The target is a Clostridium protein containing a resolvase/invertase-type recombinase catalytic domain: MQIKEKVKGKDLAIYLRKERLNEDLINNGVGRLGWLKFEVESATPINEIYIDEVNETKDLDMMINNIIRANIEVLLIWSIEDIETNKLFELIQACINSDTRIVSFCEADCFIENIKNYVRYYTKKLSNR

The starting design is a 63-residue minibinder: SEDEEEMEAASRAAIARINATLAGVSDDDPDLLQIVLRALVRGRRELRDQKLRILARQRRRAR

A model of the two together, with the target as the first chain:
Amino acid sequence: MQIKEKVKGKDLAIYLRKERLNEDLINNGVGRLGWLKFEVESATPINEIYIDEVNETKDLDMMINNIIRANIEVLLIWSIEDIETNKLFELIQACINSDTRIVSFCEADCFIENIKNYVRYYTKKLSNR
Amino acid sequence: SEDEEEMEAASRAAIARINATLAGVSDDDPDLLQIVLRALVRGRRELRDQKLRILARQRRRAR
């Protein structure tokens, strides 16, 4: 199933984190943000775009709060690698609780589902300790 | 498509490697969360690298 079919008719947010200080995310349509916009432009308007600089999580935190408030139906990312490692469980748990679908350009749906299962399993294990 | 099937196969391989890493980890390990996070990070890099290889191939074919 193509990305445009996964996001069709949904409240869509995009999240990216720059990989280097001078990354041009638009880059005349071939930067990472430009590519994501191209993938979805025929299916739904993009409601929100969250972008962090290298080594920052400010927009990630704002996005997680918006997910918790159930304002986002689909989160489109370039790669799970964009998500700060120490925030991964928090983000995935927020998406599970709010029924927000995570769609990745780089990772297949089966990998995203596996991550969600790990978060469910280990969140339970850690809370029982 | 063939490219989608390739990414699905790569994803399943990454899942298998993560599961193998985590199978040896005690639920009582005080570093459990960090061990799980490190295992997930490793799998993410491999999939991203594979996707980038596919994109480069697609661009060459479009020329």

The binder's first helix runs past the target's Cys110, Phe111 and Tyr118, and the following loop meets target Lys125 and Arg129. Its second helix crosses the target's Leu126, Phe89 and Glu81 to reach Phe105 and Trp35. Nothing here is measured in a lab: structures are predicted, and each effect is judged from how a model rates the interface.

We begin with Leu33 to Glu, in the binder's second helix, where the leucine rests against target Phe89 and Leu126. Predicted binding is reduced. Glutamate keeps both neighbours, but a charge probably suits this greasy patch less well.

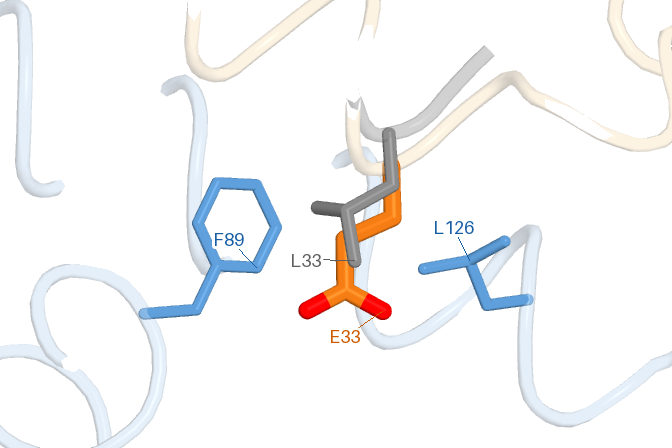
Leu33 to Glu beside target Phe89 and Leu126, with the old side chain gray, the new one orange and target residues blue. Here and below, any dashes link polar atoms that lie close in one sampled model; a bond that most other predictions lack is treated as absent in the text.

Ser11 to His changes a first-helix residue that hydrogen bonds to the backbone of target Ala108. The mutation is predicted to be harmful. Histidine keeps that bond and adds target Glu107 and Phe111, but binder Ala14 and Ile15 lose contacts, suggesting that the ring crowds the helix.

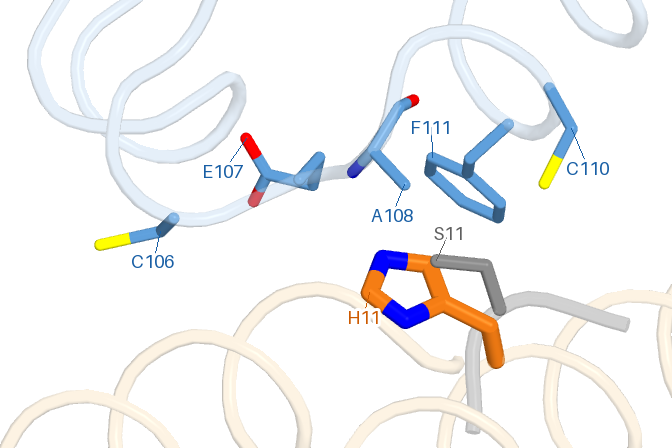
Ser11 to His near target Glu107, Ala108 and Phe111.

Asp29 to Ala alters a loop residue whose backbone hydrogen bonds to target Arg129. Predicted binding is unchanged. The bond survives, as expected of one that needs no side chain.

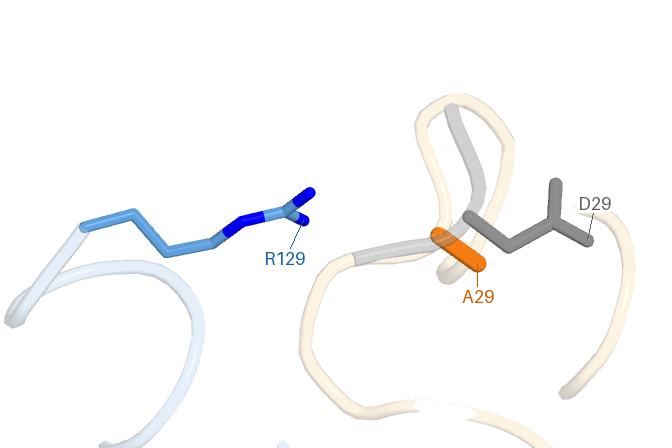
Asp29 to Ala beside target Arg129.

Arg12 to Tyr replaces a first-helix residue that only grazes target Cys110. Predicted affinity increases, and this becomes the running best. Tyrosine settles against the cysteine as binder Ile15 lets go of it; a flat ring may cover it better than a flexible, charged chain.

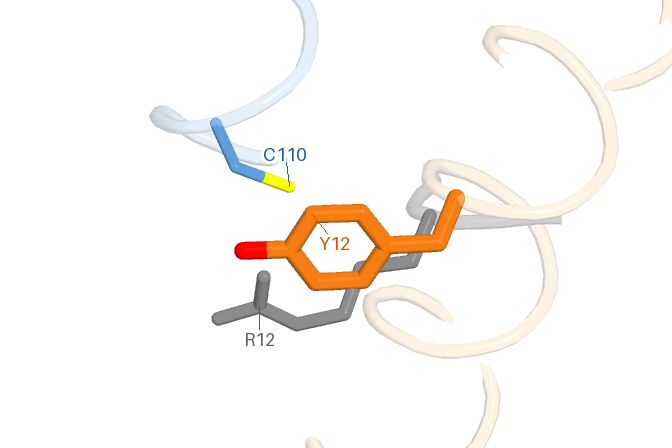
Arg12 to Tyr beside target Cys110.

Arg44 to Phe sits midway along the second helix. The arginine touches target Ile80, Glu81 and Phe111, and hydrogen bonds to Thr85 and the backbone of Ile80 and Ile83. This mutant is far more likely to bind, by the model, and is carried forward. The hydrogen bonds go, but the ring keeps the packing and reaches target Leu88 and Ile115. The pocket is largely hydrophobic, so it probably favors an aromatic group over a buried charge.

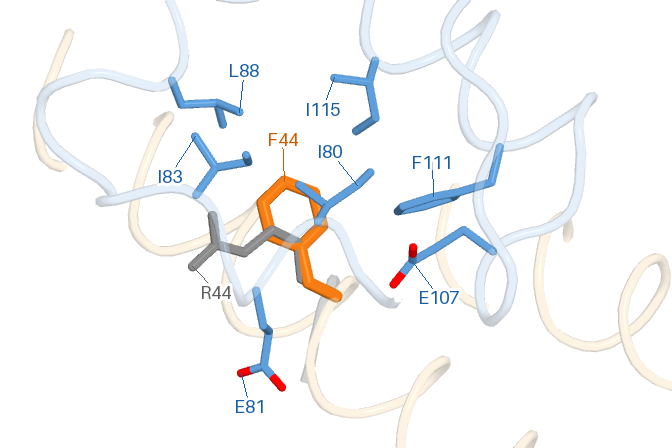
Arg44 to Phe among target Ile80, Glu81, Leu88, Phe111 and Ile115.

Next come Ile15 to Phe, Asn19 to Asp and Phe44 to Met together. Ile15 touches target Phe111 and Asn114, Asn19 hydrogen bonds to target Tyr118, and Phe44 fills the pocket just described. Predicted affinity decreases sharply. Positions 15 and 19 keep their partners, while methionine misses target Ile115. A less well filled pocket is plausible, but no single mutation can be blamed.

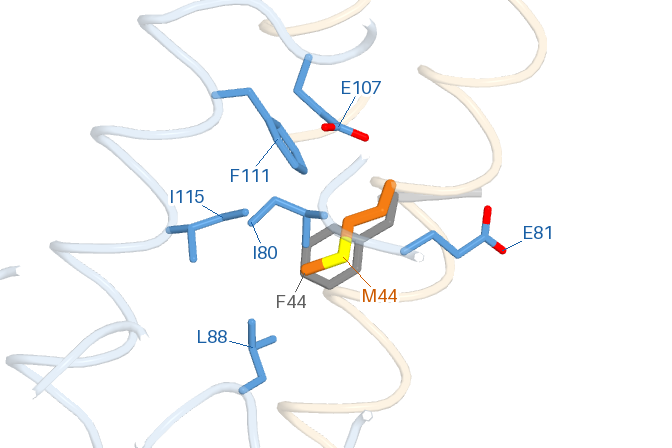
Phe44 to Met among target Ile80, Leu88, Phe111 and Ile115.

Leu33 to Glu is now tried on the running best, whose leucine still touches target Phe89 and Leu126. Predicted binding is again reduced. This time glutamate holds only Leu126, consistent with poorer hydrophobic cover.

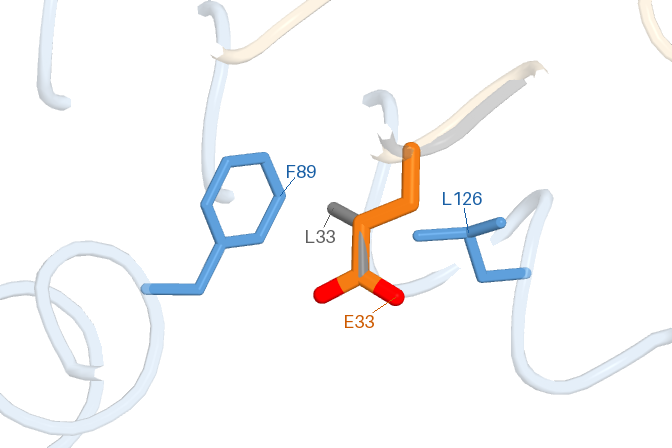
Leu33 to Glu beside target Phe89 and Leu126.

Leu33 to Glu then comes with Gly43 to Ala and Gln50 to His, all in the second helix. Leu33 has the same partners, Gly43 just brushes target Phe111, and Gln50 has no lasting contact. Predicted binding is improved, and all three enter the running best. Glu33 again loses target Phe89, Ala43 leans on Phe111, and His50 stays clear. Since Glu33 alone is unfavorable, the gain presumably involves the others. Alanine adds a methyl contact and generally stabilizes a helix relative to glycine, but its effect is not isolated.

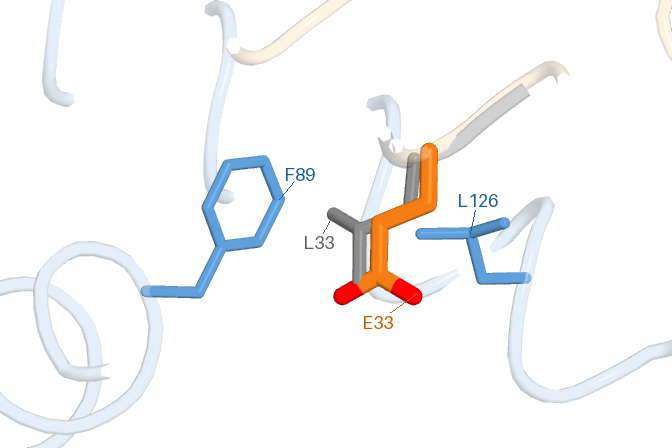
Leu33 to Glu, one of the combined mutations, near target Phe89 and Leu126.

Glu8 to Ile changes a first-helix residue lying against target Cys110. The swap is predicted to be harmless, with no gain. Isoleucine only skims target Ala108 and Cys110, probably burying too little to matter.

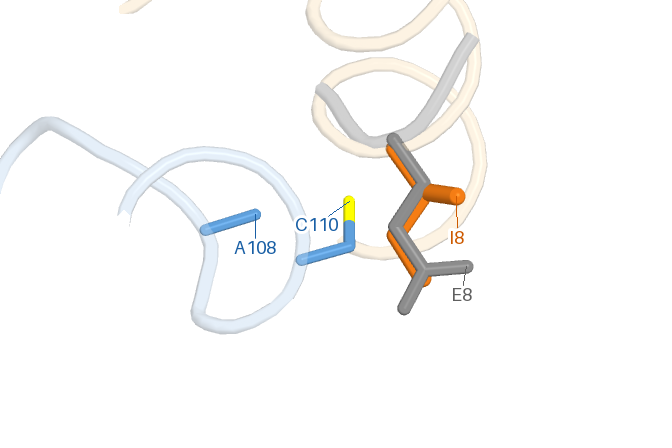
Glu8 to Ile near target Ala108 and Cys110.

Ser11 to Asp revisits the serine, which now touches target Phe111. The mutant is much less likely to bind, by the model. Aspartate keeps that contact, but binder Glu8 and Tyr12 both lose target Cys110. Taken with the histidine result, this suggests a tight spot that wants something small and neutral.

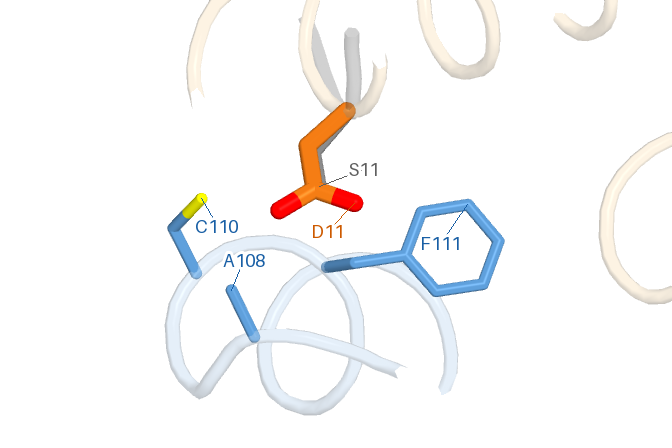
Ser11 to Asp near target Ala108, Cys110 and Phe111.

Glu4 to Met lies near the binder's N-terminus, in faint contact with target Met1. Predicted affinity holds level. Methionine's contact is just as faint, so its hydrophobicity seems to go unused.

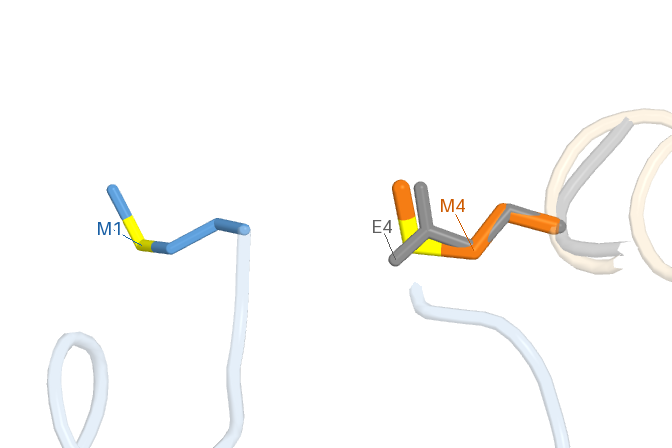
Glu4 to Met near target Met1.

Another mutant combines Ile15 to Val, Asn19 to Asp and Asp29 to Ala. The old residues meet target Phe111 and Asn114, Tyr118, and Arg129, respectively. Predicted binding is unchanged. These contacts all persist, and Val15 adds a backbone hydrogen bond to target Tyr118. Valine's similar shape and aspartate's ability to accept a hydrogen bond may explain the tolerance.

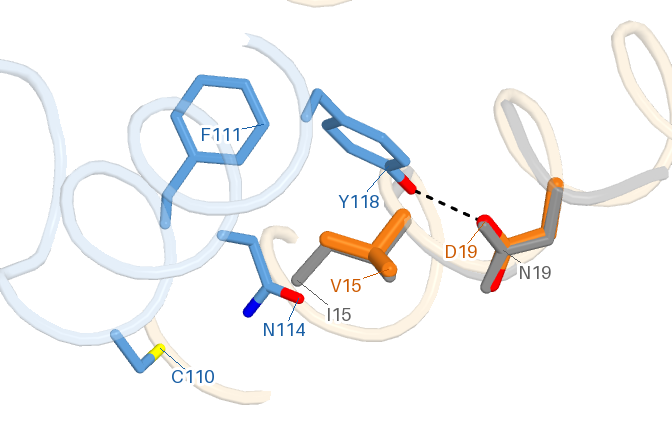
Ile15 to Val and Asn19 to Asp near target Phe111, Asn114 and Tyr118.

Asn19 to Asp is next joined by Ser26 to Asp and Glu33 to Arg. Asn19 bonds to target Tyr118, Ser26 in the loop has no regular partner, and Glu33 touches target Leu126. The set is predicted to be harmless but no help. Asp19 keeps its bond, Asp26 stays free, and Arg33 retains Leu126 while hydrogen bonding to the backbone of target Asn86. Perhaps either long, charged side chain can lay its stem on Leu126.

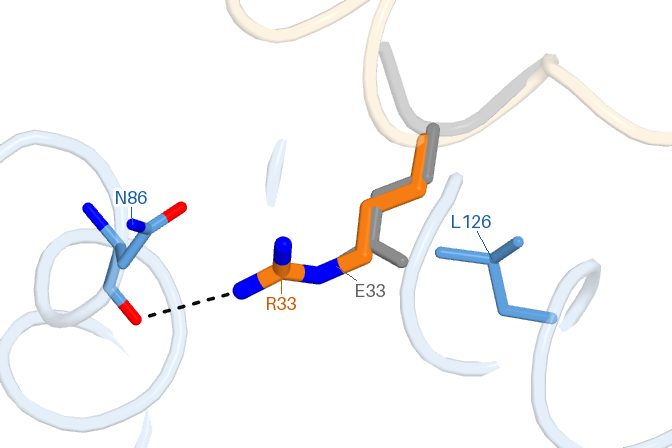
Glu33 to Arg near target Asn86 and Leu126.

Asp29 to Lys, Glu33 to Val and Lys51 to Val come together. Asp29's backbone bonds to target Arg129, Glu33 touches target Leu126, and Lys51 lies along target Phe105 and Cys106. Predicted binding is greatly reduced. The model cannot place this binder reliably, so contacts offer no explanation. Lysine might repel Arg129, or the valines might weaken the helix, but these are guesses.

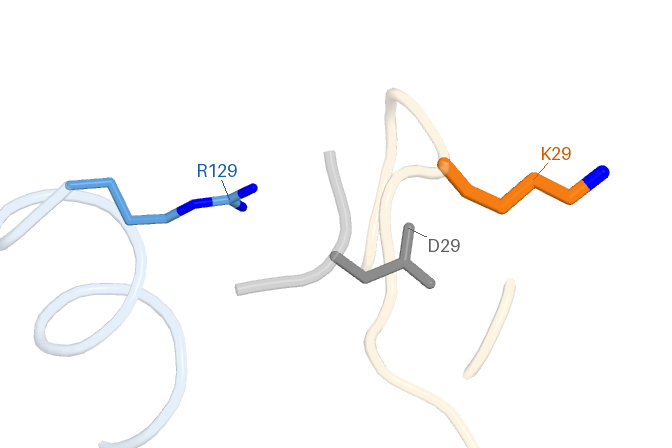
Asp29 to Lys near target Arg129, with the mutant laid onto the earlier design's pose.

Asp28 to Ser alters the other loop residue whose backbone bonds to target Arg129. The mutant is about as likely to bind, by the model. Serine preserves the bond, suggesting that this charge is dispensable.

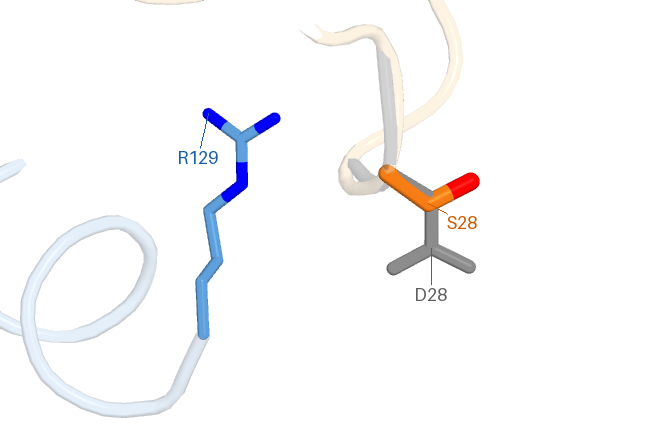
Asp28 to Ser beside target Arg129.

Glu8 to Asp shortens the side chain resting on target Cys110. Predicted affinity stays put. Aspartate only grazes target Ala108 and Cys110, so, as with isoleucine, loosening this contact appears to cost little.

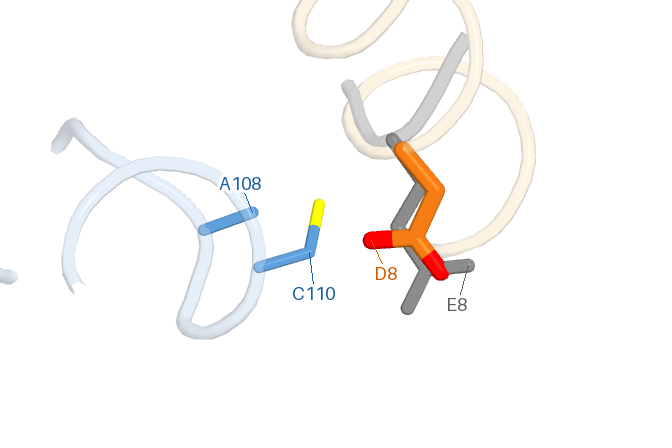
Glu8 to Asp near target Ala108 and Cys110.

Glu4 to Asn removes the charge that brushes target Met1. Predicted binding is unchanged. Asparagine has no consistent partner, fitting a position at the fringe of the site.

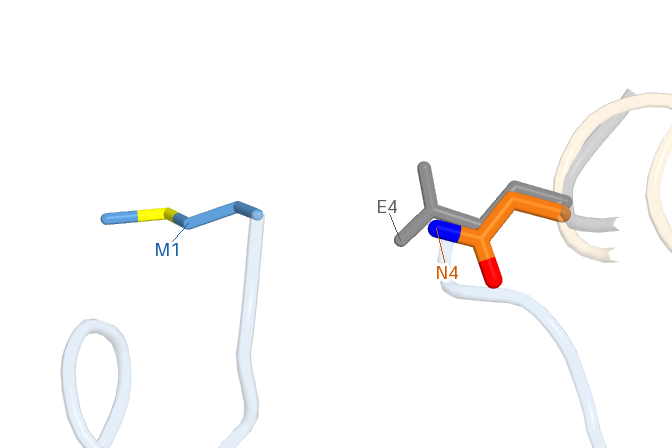
Glu4 to Asn near target Met1.

The overall best carries Arg12 to Tyr, Leu33 to Glu, Gly43 to Ala, Arg44 to Phe and Gln50 to His. It has a confidently modelled interface and is far more likely to bind than the start, by the model.

Its sequence is: SEDEEEMEAASYAAIARINATLAGVSDDDPDLEQIVLRALVRAFRELRDHKLRILARQRRRAR

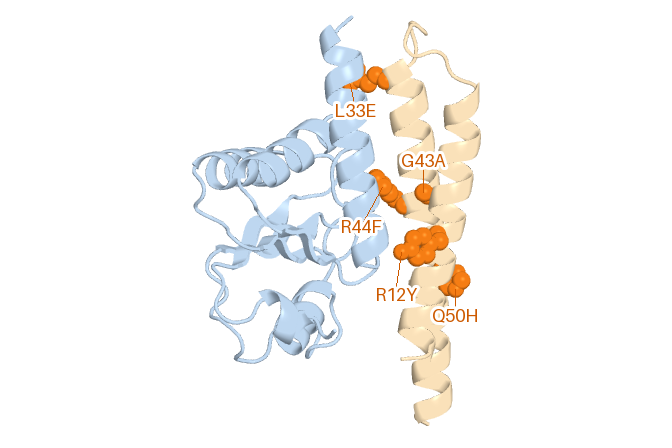
The final complex, with the target pale blue, the binder pale orange and side chains that differ from the start as orange spheres.

The predictions favor, above all, phenylalanine at binder position 44, in the pocket of target Ile80, Leu88, Phe111 and Ile115. They also favor tyrosine at 12 against target Cys110 and a small, neutral residue at 11. Alanine at 43 with histidine at 50 is supported only in combination. At 33, leucine does better than glutamate when compared directly, even though the best design carries glutamate.

The modelled interface also rests on binder Ile18, Leu22, Leu32, Val36, Leu37 and Leu40 covering target Phe89, Tyr118, Tyr122 and Leu126, and on salt bridges from binder Asp27 to target Lys125 and from binder Arg45 and Arg48 to target Glu81, though none of these binder residues is varied. Positions 4 and 8 look permissive, and the loop at 28 and 29 holds target Arg129 through its backbone. The predictions argue against bulk or negative charge at 11, a return to arginine at 44, and the combinations of Phe15, Asp19 and Met44 or of Lys29, Val33 and Val51.